# Nanobody variants against a VOC family protein

The target, a VOC family protein from Alphaproteobacteria, presents a site built from helix, strand and loop, where nonpolar side chains lie among charged ones. A binder has to cover the greasy surface without stranding charges or backbone polar groups away from water.

Target sequence: MGEGTHVAFRVENRAMVHAFHAAGLRAGGKDNGAPGLRPRYGASYYAAFILDPDGINVEAVCYAMEEPSASVDGDAP

Starting nanobody: DVQLVESGGGLVQAGGSLRLSCAASGFGLSNANLYWGRQAPGKGREWVSFIITRFGATAYASSVKGRFTISRDNAKNTLYLQMNNLKPEDTALYYCAKNDAGILSPGDVSWGQGTQVTVSS

Backbone model:
């Protein structure tokens, strides 16, 4: 069950992808891909990846185009 | 087989607190990826908080950060949402949801009927 296992969450917007990545790092996960576009999977494919302590690759992905003026920089953690 | 039953909603004054529960059956919480969502009348569904249960990572929508706390009790197979400093804008039907999709595909979401939270001014 360890290496090579990949679990994905589809999230609503890019802010959630960033929140996922920050939370994963804070919880002791290892960075496995910072939030960003992955064009080889689609023009709007925006994802981040965290390895959990068992080596499971956990991903949050959003297919939404860049948010217009929605405030994603509201309250800090 | 898979069931999610929300409870703990109700009518509360602004500034008050509620604790929502989501009792899960048919699967163990430690093997699931779970979240709370909500839907206000006439609006689309929005996410509130999620927990990545394999390592306990939590995330929150900016509108609730600092006021809401997601947690779980694996012994009771129950997910919680502690909601503090409630505002009228938090009025919504709150859902607990399980994402069945594993690898990069949008899959079916299992969720319960929801529990109503109404915050009066």
């Amino acid at each position: 069950m360890g290496e090579g296992t990949h679990v994905a969450f589809r999230v609503e917007n890019r802010a959630m992808v960033h929140a996922f990545h920050a939370a994963g790092l804070r919880a002791g996960g290892k960075d496995n891909g910072a939030p960003g576009l992955r064009p080889r999977y689609g023009a709007s494919y925006y994802a981040a990846f965290i390895l959990d302590p068992d080596g499971i690759n956990v991903e949050a992905v959003c297919y939404a185009m860049e948010e217009p003026s929605a405030s994603v920089d509201g309250d800090a953690p | 087989d898979v069931q999610l039953v929300e409870s703990g909603g109700g009518l509360v004054q602004a500034g008050g607190s509620l604790r929502l529960s989501c009792a899960a059956s048919g699967f163990g919480l430690s093997n699931a990826n779970l979240y709370w969502g909500r839907q206000a009348p006439g609006k689309g569904r929005e996410w509130v908080s999620f927990i990545i249960t394999r390592f306990g990572a939590t995330a929150y929508a900016s509108s609730v950060k600092g006021r809401f706390t997601i947690s779980r009790d694996n012994a009771k197979n129950t997910l919680y949402l502690q909601m503090n400093n409630l505002k009228p804008e938090d009025t919504a039907l709150y859902y607990c949801a399980k994402n069945d999709a594993g690898i990069l595909s949008p899959g079916d979401v299992s969720w319960g009927q929801g529990t109503q939270v109404t915050v009066s001014s």

All structures and binding changes here are computed, not measured. Residues are numbered sequentially along each chain, without an antibody scheme. Each candidate is compared with the parent, the best design so far, and its edits carry forward only where stated.

Candidate 1. T58I changes a CDR2 threonine that grazes target A23. Adding it should make binding no different. The isoleucine only brushes target A23 and R26, probably too lightly for its hydrophobicity to matter, although binder F50 gains contact with target A19.

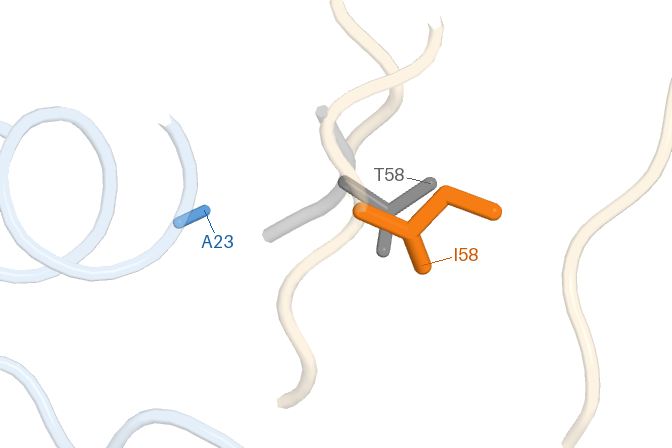
T58I beside target A23, with the old side chain gray, the new one orange and the target blue. Here and below, any dashes link polar atoms that lie close in one sampled model; only those that persist from model to model count as bonds in the text.

Candidate 2. F50T/A59H replaces two CDR2 residues on the target helix: F50 lies against target M16 and F20, and A59 against target A19. Computationally, this candidate binds less well than the parent. It has no reliable pose. Losing the aromatic ring or crowding the helix with histidine could each be responsible.

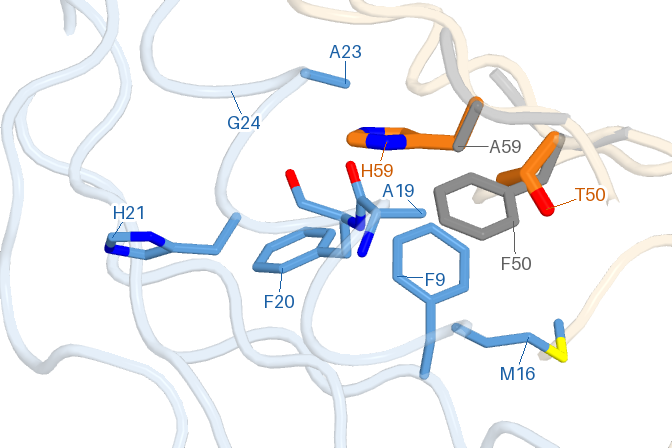
F50T/A59H overlaid on the parent's pose, near target M16, A19, F20 and A23.

Candidate 3. F50P/N99F replaces the same phenylalanine and a CDR3 asparagine that lightly touches target F9 and R10. If both edits are applied, binding is expected to go down. The pose is uncertain. Proline removes the aromatic ring and may distort the backbone, but its effect cannot be separated from that of N99F.

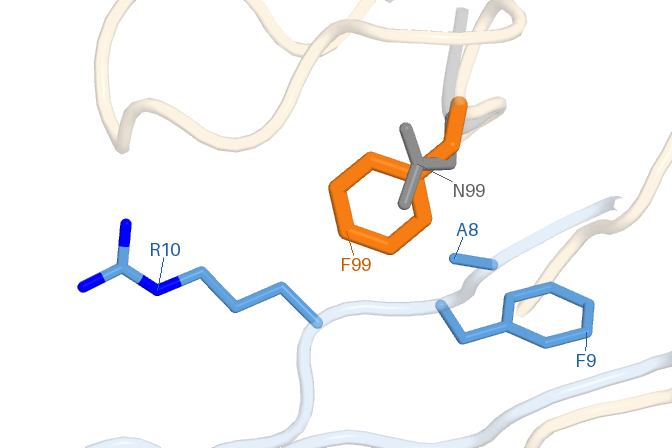
N99F overlaid on the parent's pose, with target A8, F9 and R10.

Candidate 4. N99Q lengthens that asparagine, beside target F9 and R10, by one methylene. The modelled variant looks like neither a better nor a worse binder than the parent. No dependable pose shows where the longer amide goes.

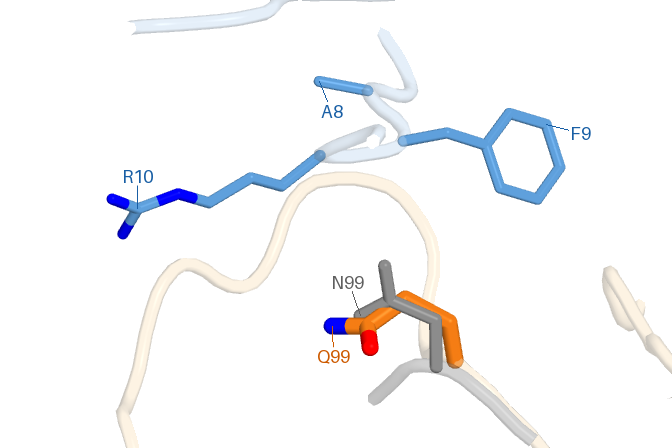
N99Q overlaid on the parent's pose, with target A8, F9 and R10.

Candidate 5. N33D/L104P alters a CDR1 residue resting on target F9 and a CDR3 residue whose backbone hydrogen-bonds to target Y63. The pair leaves predicted binding about the same. The aspartate still meets F9, while the proline's backbone bonds to target H6 instead, which may be an even trade.

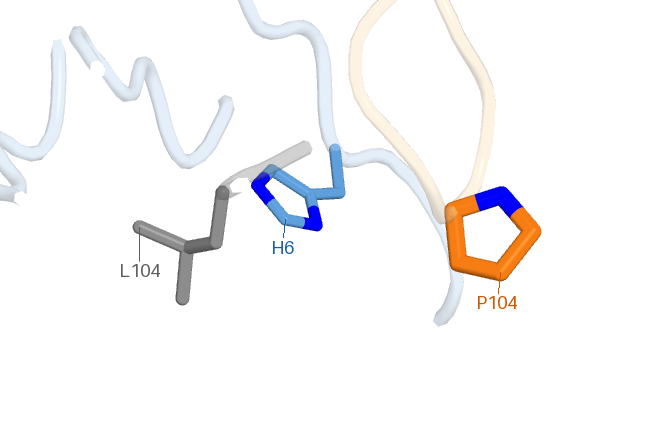
L104P beside target H6, with the parent overlaid on the new pose.

Candidate 6. F50H/A57D changes the ring against target M16 and F20, along with a CDR2 alanine against target A23. Adding these edits should make binding weaker. The candidate cannot be placed with confidence, but both edits bring polar groups to nonpolar contacts, where shedding water is probably costly.

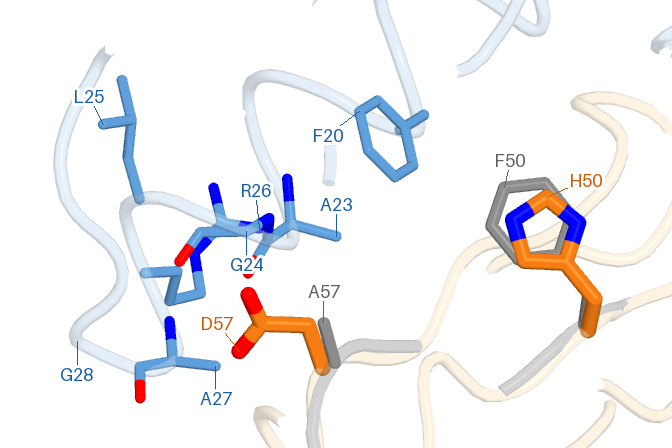
F50H/A57D overlaid on the parent's pose, near target F20, A23, G24 and A27.

Candidate 7. A59S/G102A edits the alanine on target A19 and a CDR3 glycine bonded backbone to backbone with target A8. Computationally, this candidate binds comparably to the parent. The A8 hydrogen bond survives. The serine only skims the helix, a loss perhaps offset as binder F50 reaches target A19 and the binder's T58 backbone bonds to target R26.

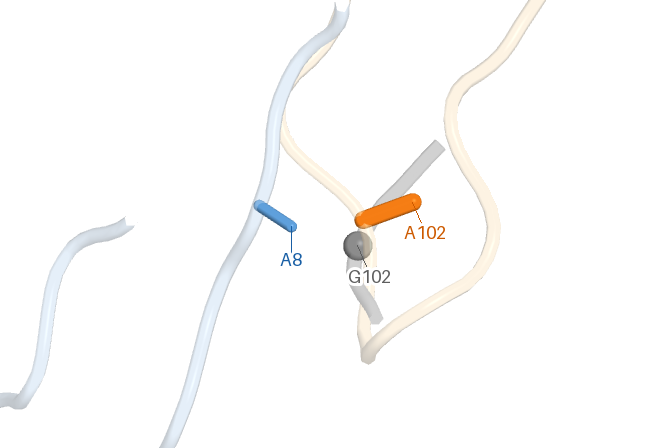
G102A beside target A8.

Candidate 8. I103Y replaces a CDR3 isoleucine in slight contact with target H6. If it is applied, binding is predicted to stay flat. The tyrosine settles against H6 and binder F55 reaches target A27, yet these added contacts bring no clear benefit.

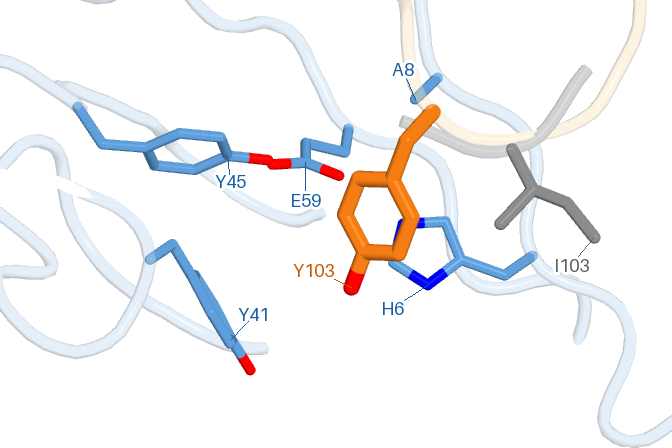
I103Y with target H6, A8, Y41, Y45 and E59.

Candidate 9. F55L/G56M changes neighbours in CDR2: the phenylalanine lies on target G24, I50, D52, P53 and V58, while the glycine has no lasting contact. The modelled variant looks like a better binder and becomes the parent. The leucine keeps target I50, D52 and V58 and adds F20, the methionine grazes target A27, and binder F50 and T58 gain target A19 and R26, respectively. Leucine may fit this nonpolar patch better than a flat ring, or replacing glycine may steady the loop.

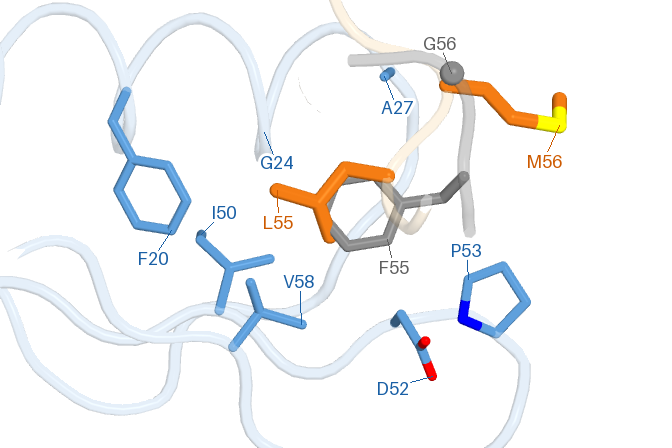
F55L/G56M among target F20, A27, I50, D52 and V58.

Candidate 10. N33M replaces the CDR1 asparagine, which now only brushes target F9. It makes predicted binding stronger and is carried forward. The methionine lies against target F9 and V11, and binder A101 gains contact with F9 as binder I52 and N99 lose it. A nonpolar side chain probably suits this aromatic neighbour better than an amide does.

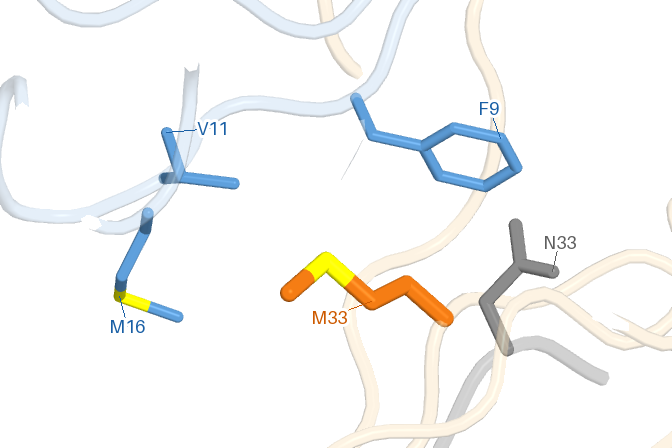
N33M with target F9, V11 and M16.

Candidate 11. M33E/G102Y changes that methionine on target F9 and V11, plus the glycine bonded to target A8. Adding the pair should make binding much weaker. The pose shifts, the glutamate keeps only F9, and the A8 hydrogen bond disappears. Tyrosine may be too bulky for close backbone pairing, and burying a charge may also cost, but neither edit is tested alone.

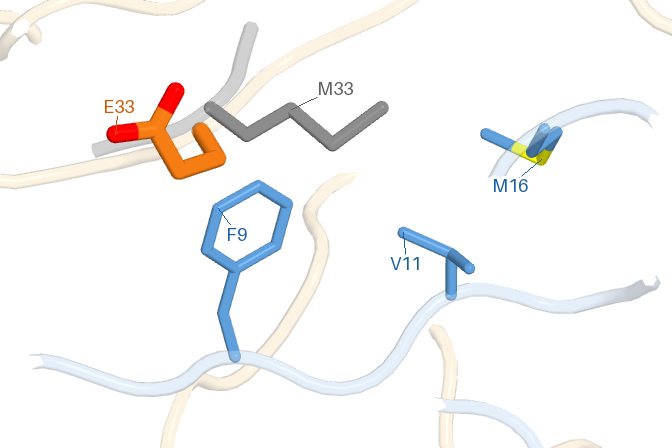
M33E with target F9, V11 and M16.

Candidate 12. M33I puts a branched side chain in place of the methionine on target F9 and V11. Computationally, it binds about as well as the parent. The isoleucine keeps F9 but not V11, and binder L55 loses target V58. Nonpolar cover for F9 therefore seems to matter more than reaching V11.

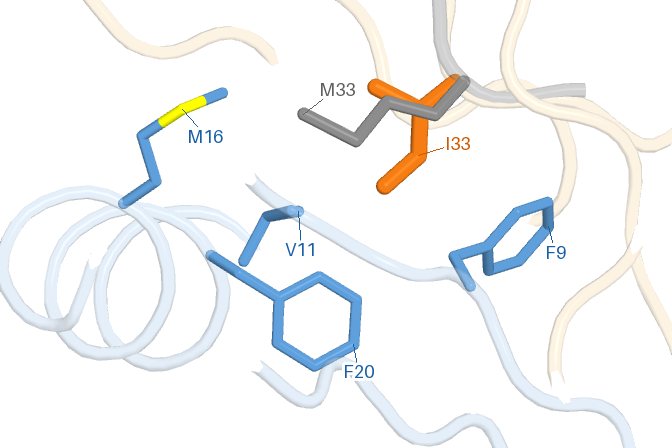
M33I with target F9, V11, M16 and F20.

Candidate 13. I103S/P106F edits two CDR3 residues: the isoleucine grazing target H6 and a proline lying across target A8, F9, R10 and V61. If both are applied, binding is expected to go up, and this candidate becomes the parent. The serine stays marginal, while the phenylalanine keeps the proline's partners and adds target Y63. The broader ring is a plausible cause, though the edits are not separated.

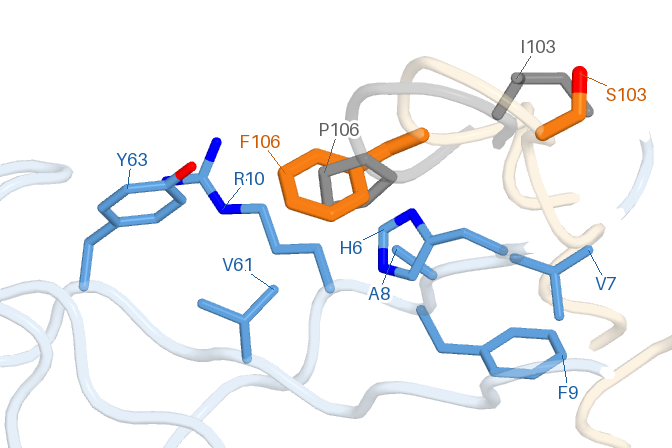
I103S/P106F with target H6, A8, F9, R10, V61 and Y63.

Candidate 14. A57V enlarges the alanine against target A23. The modelled variant looks like a far worse binder than the parent. The valine still meets A23, but binder T58 loses its hydrogen bond to target R26, and binder R54 loses target V58. The extra bulk probably props CDR2 away from the helix.

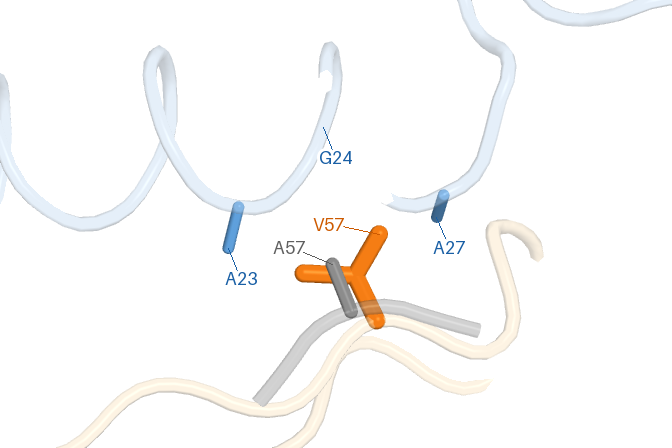
A57V with target A23, G24 and A27.

Candidate 15. I52T changes a CDR2 isoleucine resting on target F20. It makes predicted binding much weaker. The threonine keeps F20 and binder N99 gains target F9, but binder L55 loses target F20 and V58, and binder R54 also loses V58. The larger, nonpolar isoleucine seems to support the packing of its neighbours.

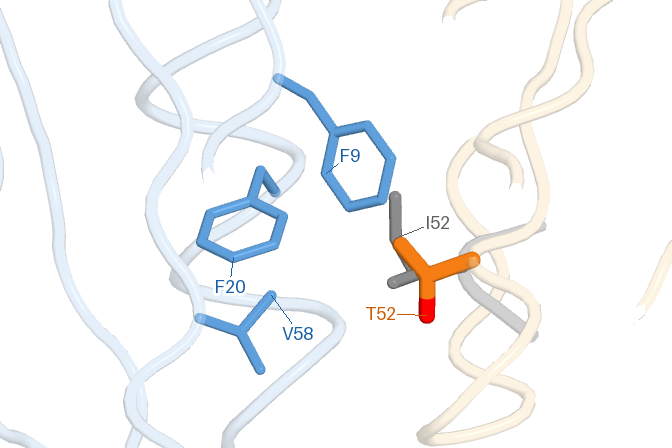
I52T with target F9, F20 and V58.

Candidate 16. N99Q returns on a parent whose asparagine hydrogen-bonds to the backbone of target R10. Adding it should make binding tighter, and it is carried forward. The glutamine keeps that bond and leans on target F9, while binder Y35 gains a hydrogen bond to target E12 and packing against E12 and M16. The same edit is neutral in candidate 4, so its benefit apparently depends on the edits adopted since.

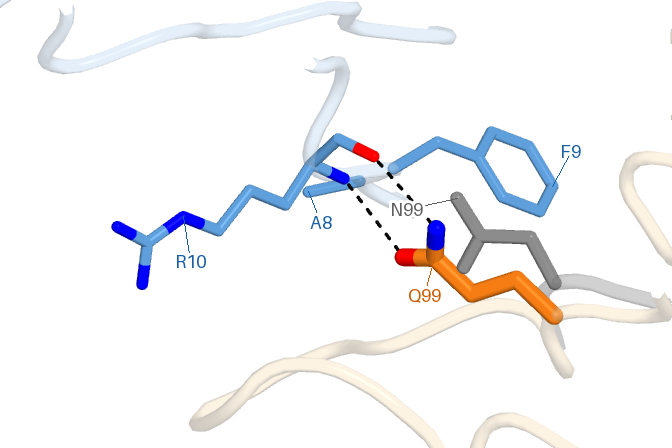
N99Q with target A8, F9 and R10.

Candidate 17. A101L/F106I changes a CDR3 alanine on target V7 and F9, and the ring spanning target A8, F9, R10, V61 and Y63. Computationally, this candidate binds far less well than the parent. The leucine finds no new partners, the isoleucine keeps only A8 and R10, and binder Y35 loses target E12. Reduced coverage is a likely cause, although crowding by leucine may contribute.

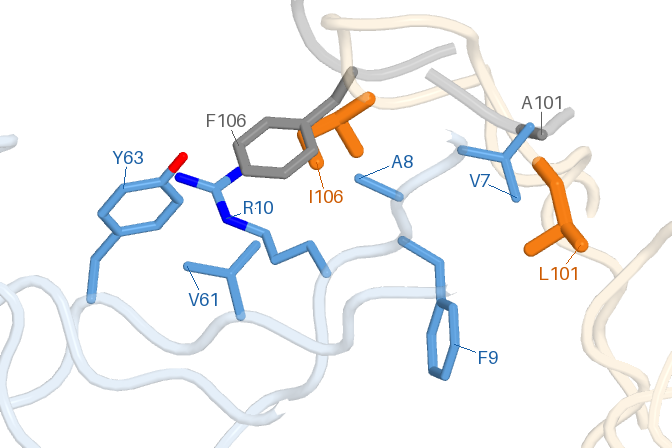
A101L/F106I with target V7, A8, F9, R10, V61 and Y63.

Candidate 18. R54N/A57V replaces the alanine on target A23 and a CDR2 arginine that forms a salt bridge with target D52 and lies along target I56 and V58. If the pair is applied, predicted binding falls sharply. The valine keeps A23, but the asparagine holds no stable contact. Losing the salt bridge may hurt, yet A57V alone gives a large drop, so the arginine's share is unknown.

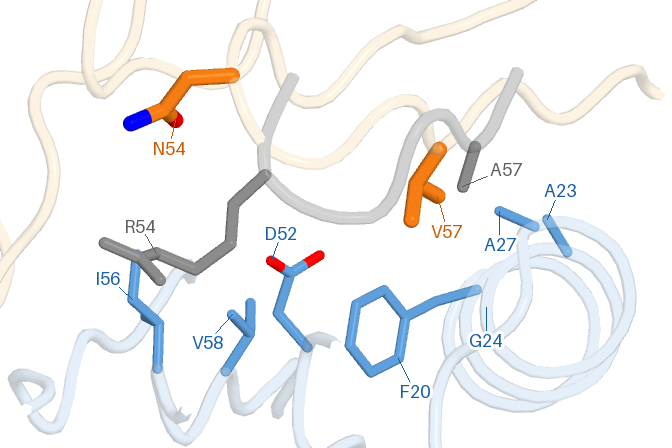
R54N/A57V with target A23, D52, I56 and V58.

The best design overall is candidate 16, which carries N33M/F55L/G56M/N99Q/I103S/P106F. It is predicted to bind far better than the start, with a confidently modelled interface.

Final sequence: DVQLVESGGGLVQAGGSLRLSCAASGFGLSNAMLYWGRQAPGKGREWVSFIITRLMATAYASSVKGRFTISRDNAKNTLYLQMNNLKPEDTALYYCAKQDAGSLSFGDVSWGQGTQVTVSS

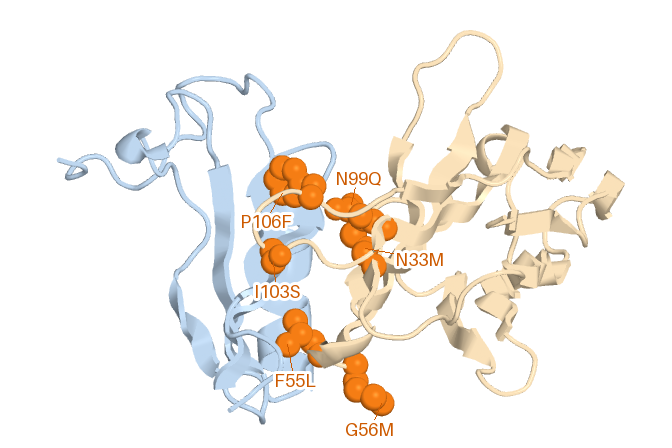
The final complex, with the target pale blue, the binder pale orange and side chains that differ from the start as orange spheres.

Along the target strand around F9, the predictions favor nonpolar cover combined with backbone hydrogen bonds. On the binder, this means methionine or isoleucine at 33, glutamine at 99 in the final context, and probably phenylalanine at 106. A small residue at 102 preserves the pairing with target A8, while binder position 103 appears tolerant.

Around target M16, F20 and V58, they favor hydrophobic binder residues F50, I52 and L55, with a small alanine at 57 against the helix. Polar contacts complete the modelled interface: binder R54 with target D52, binder Y35 and R45 with target E12, and the binder's T58 backbone with target R26.

The clearest things to avoid in the binder are added bulk at 57 and a smaller, polar residue at 52. Paired edits also argue, less directly, against removing F50 or F106 and against placing a large side chain at 102.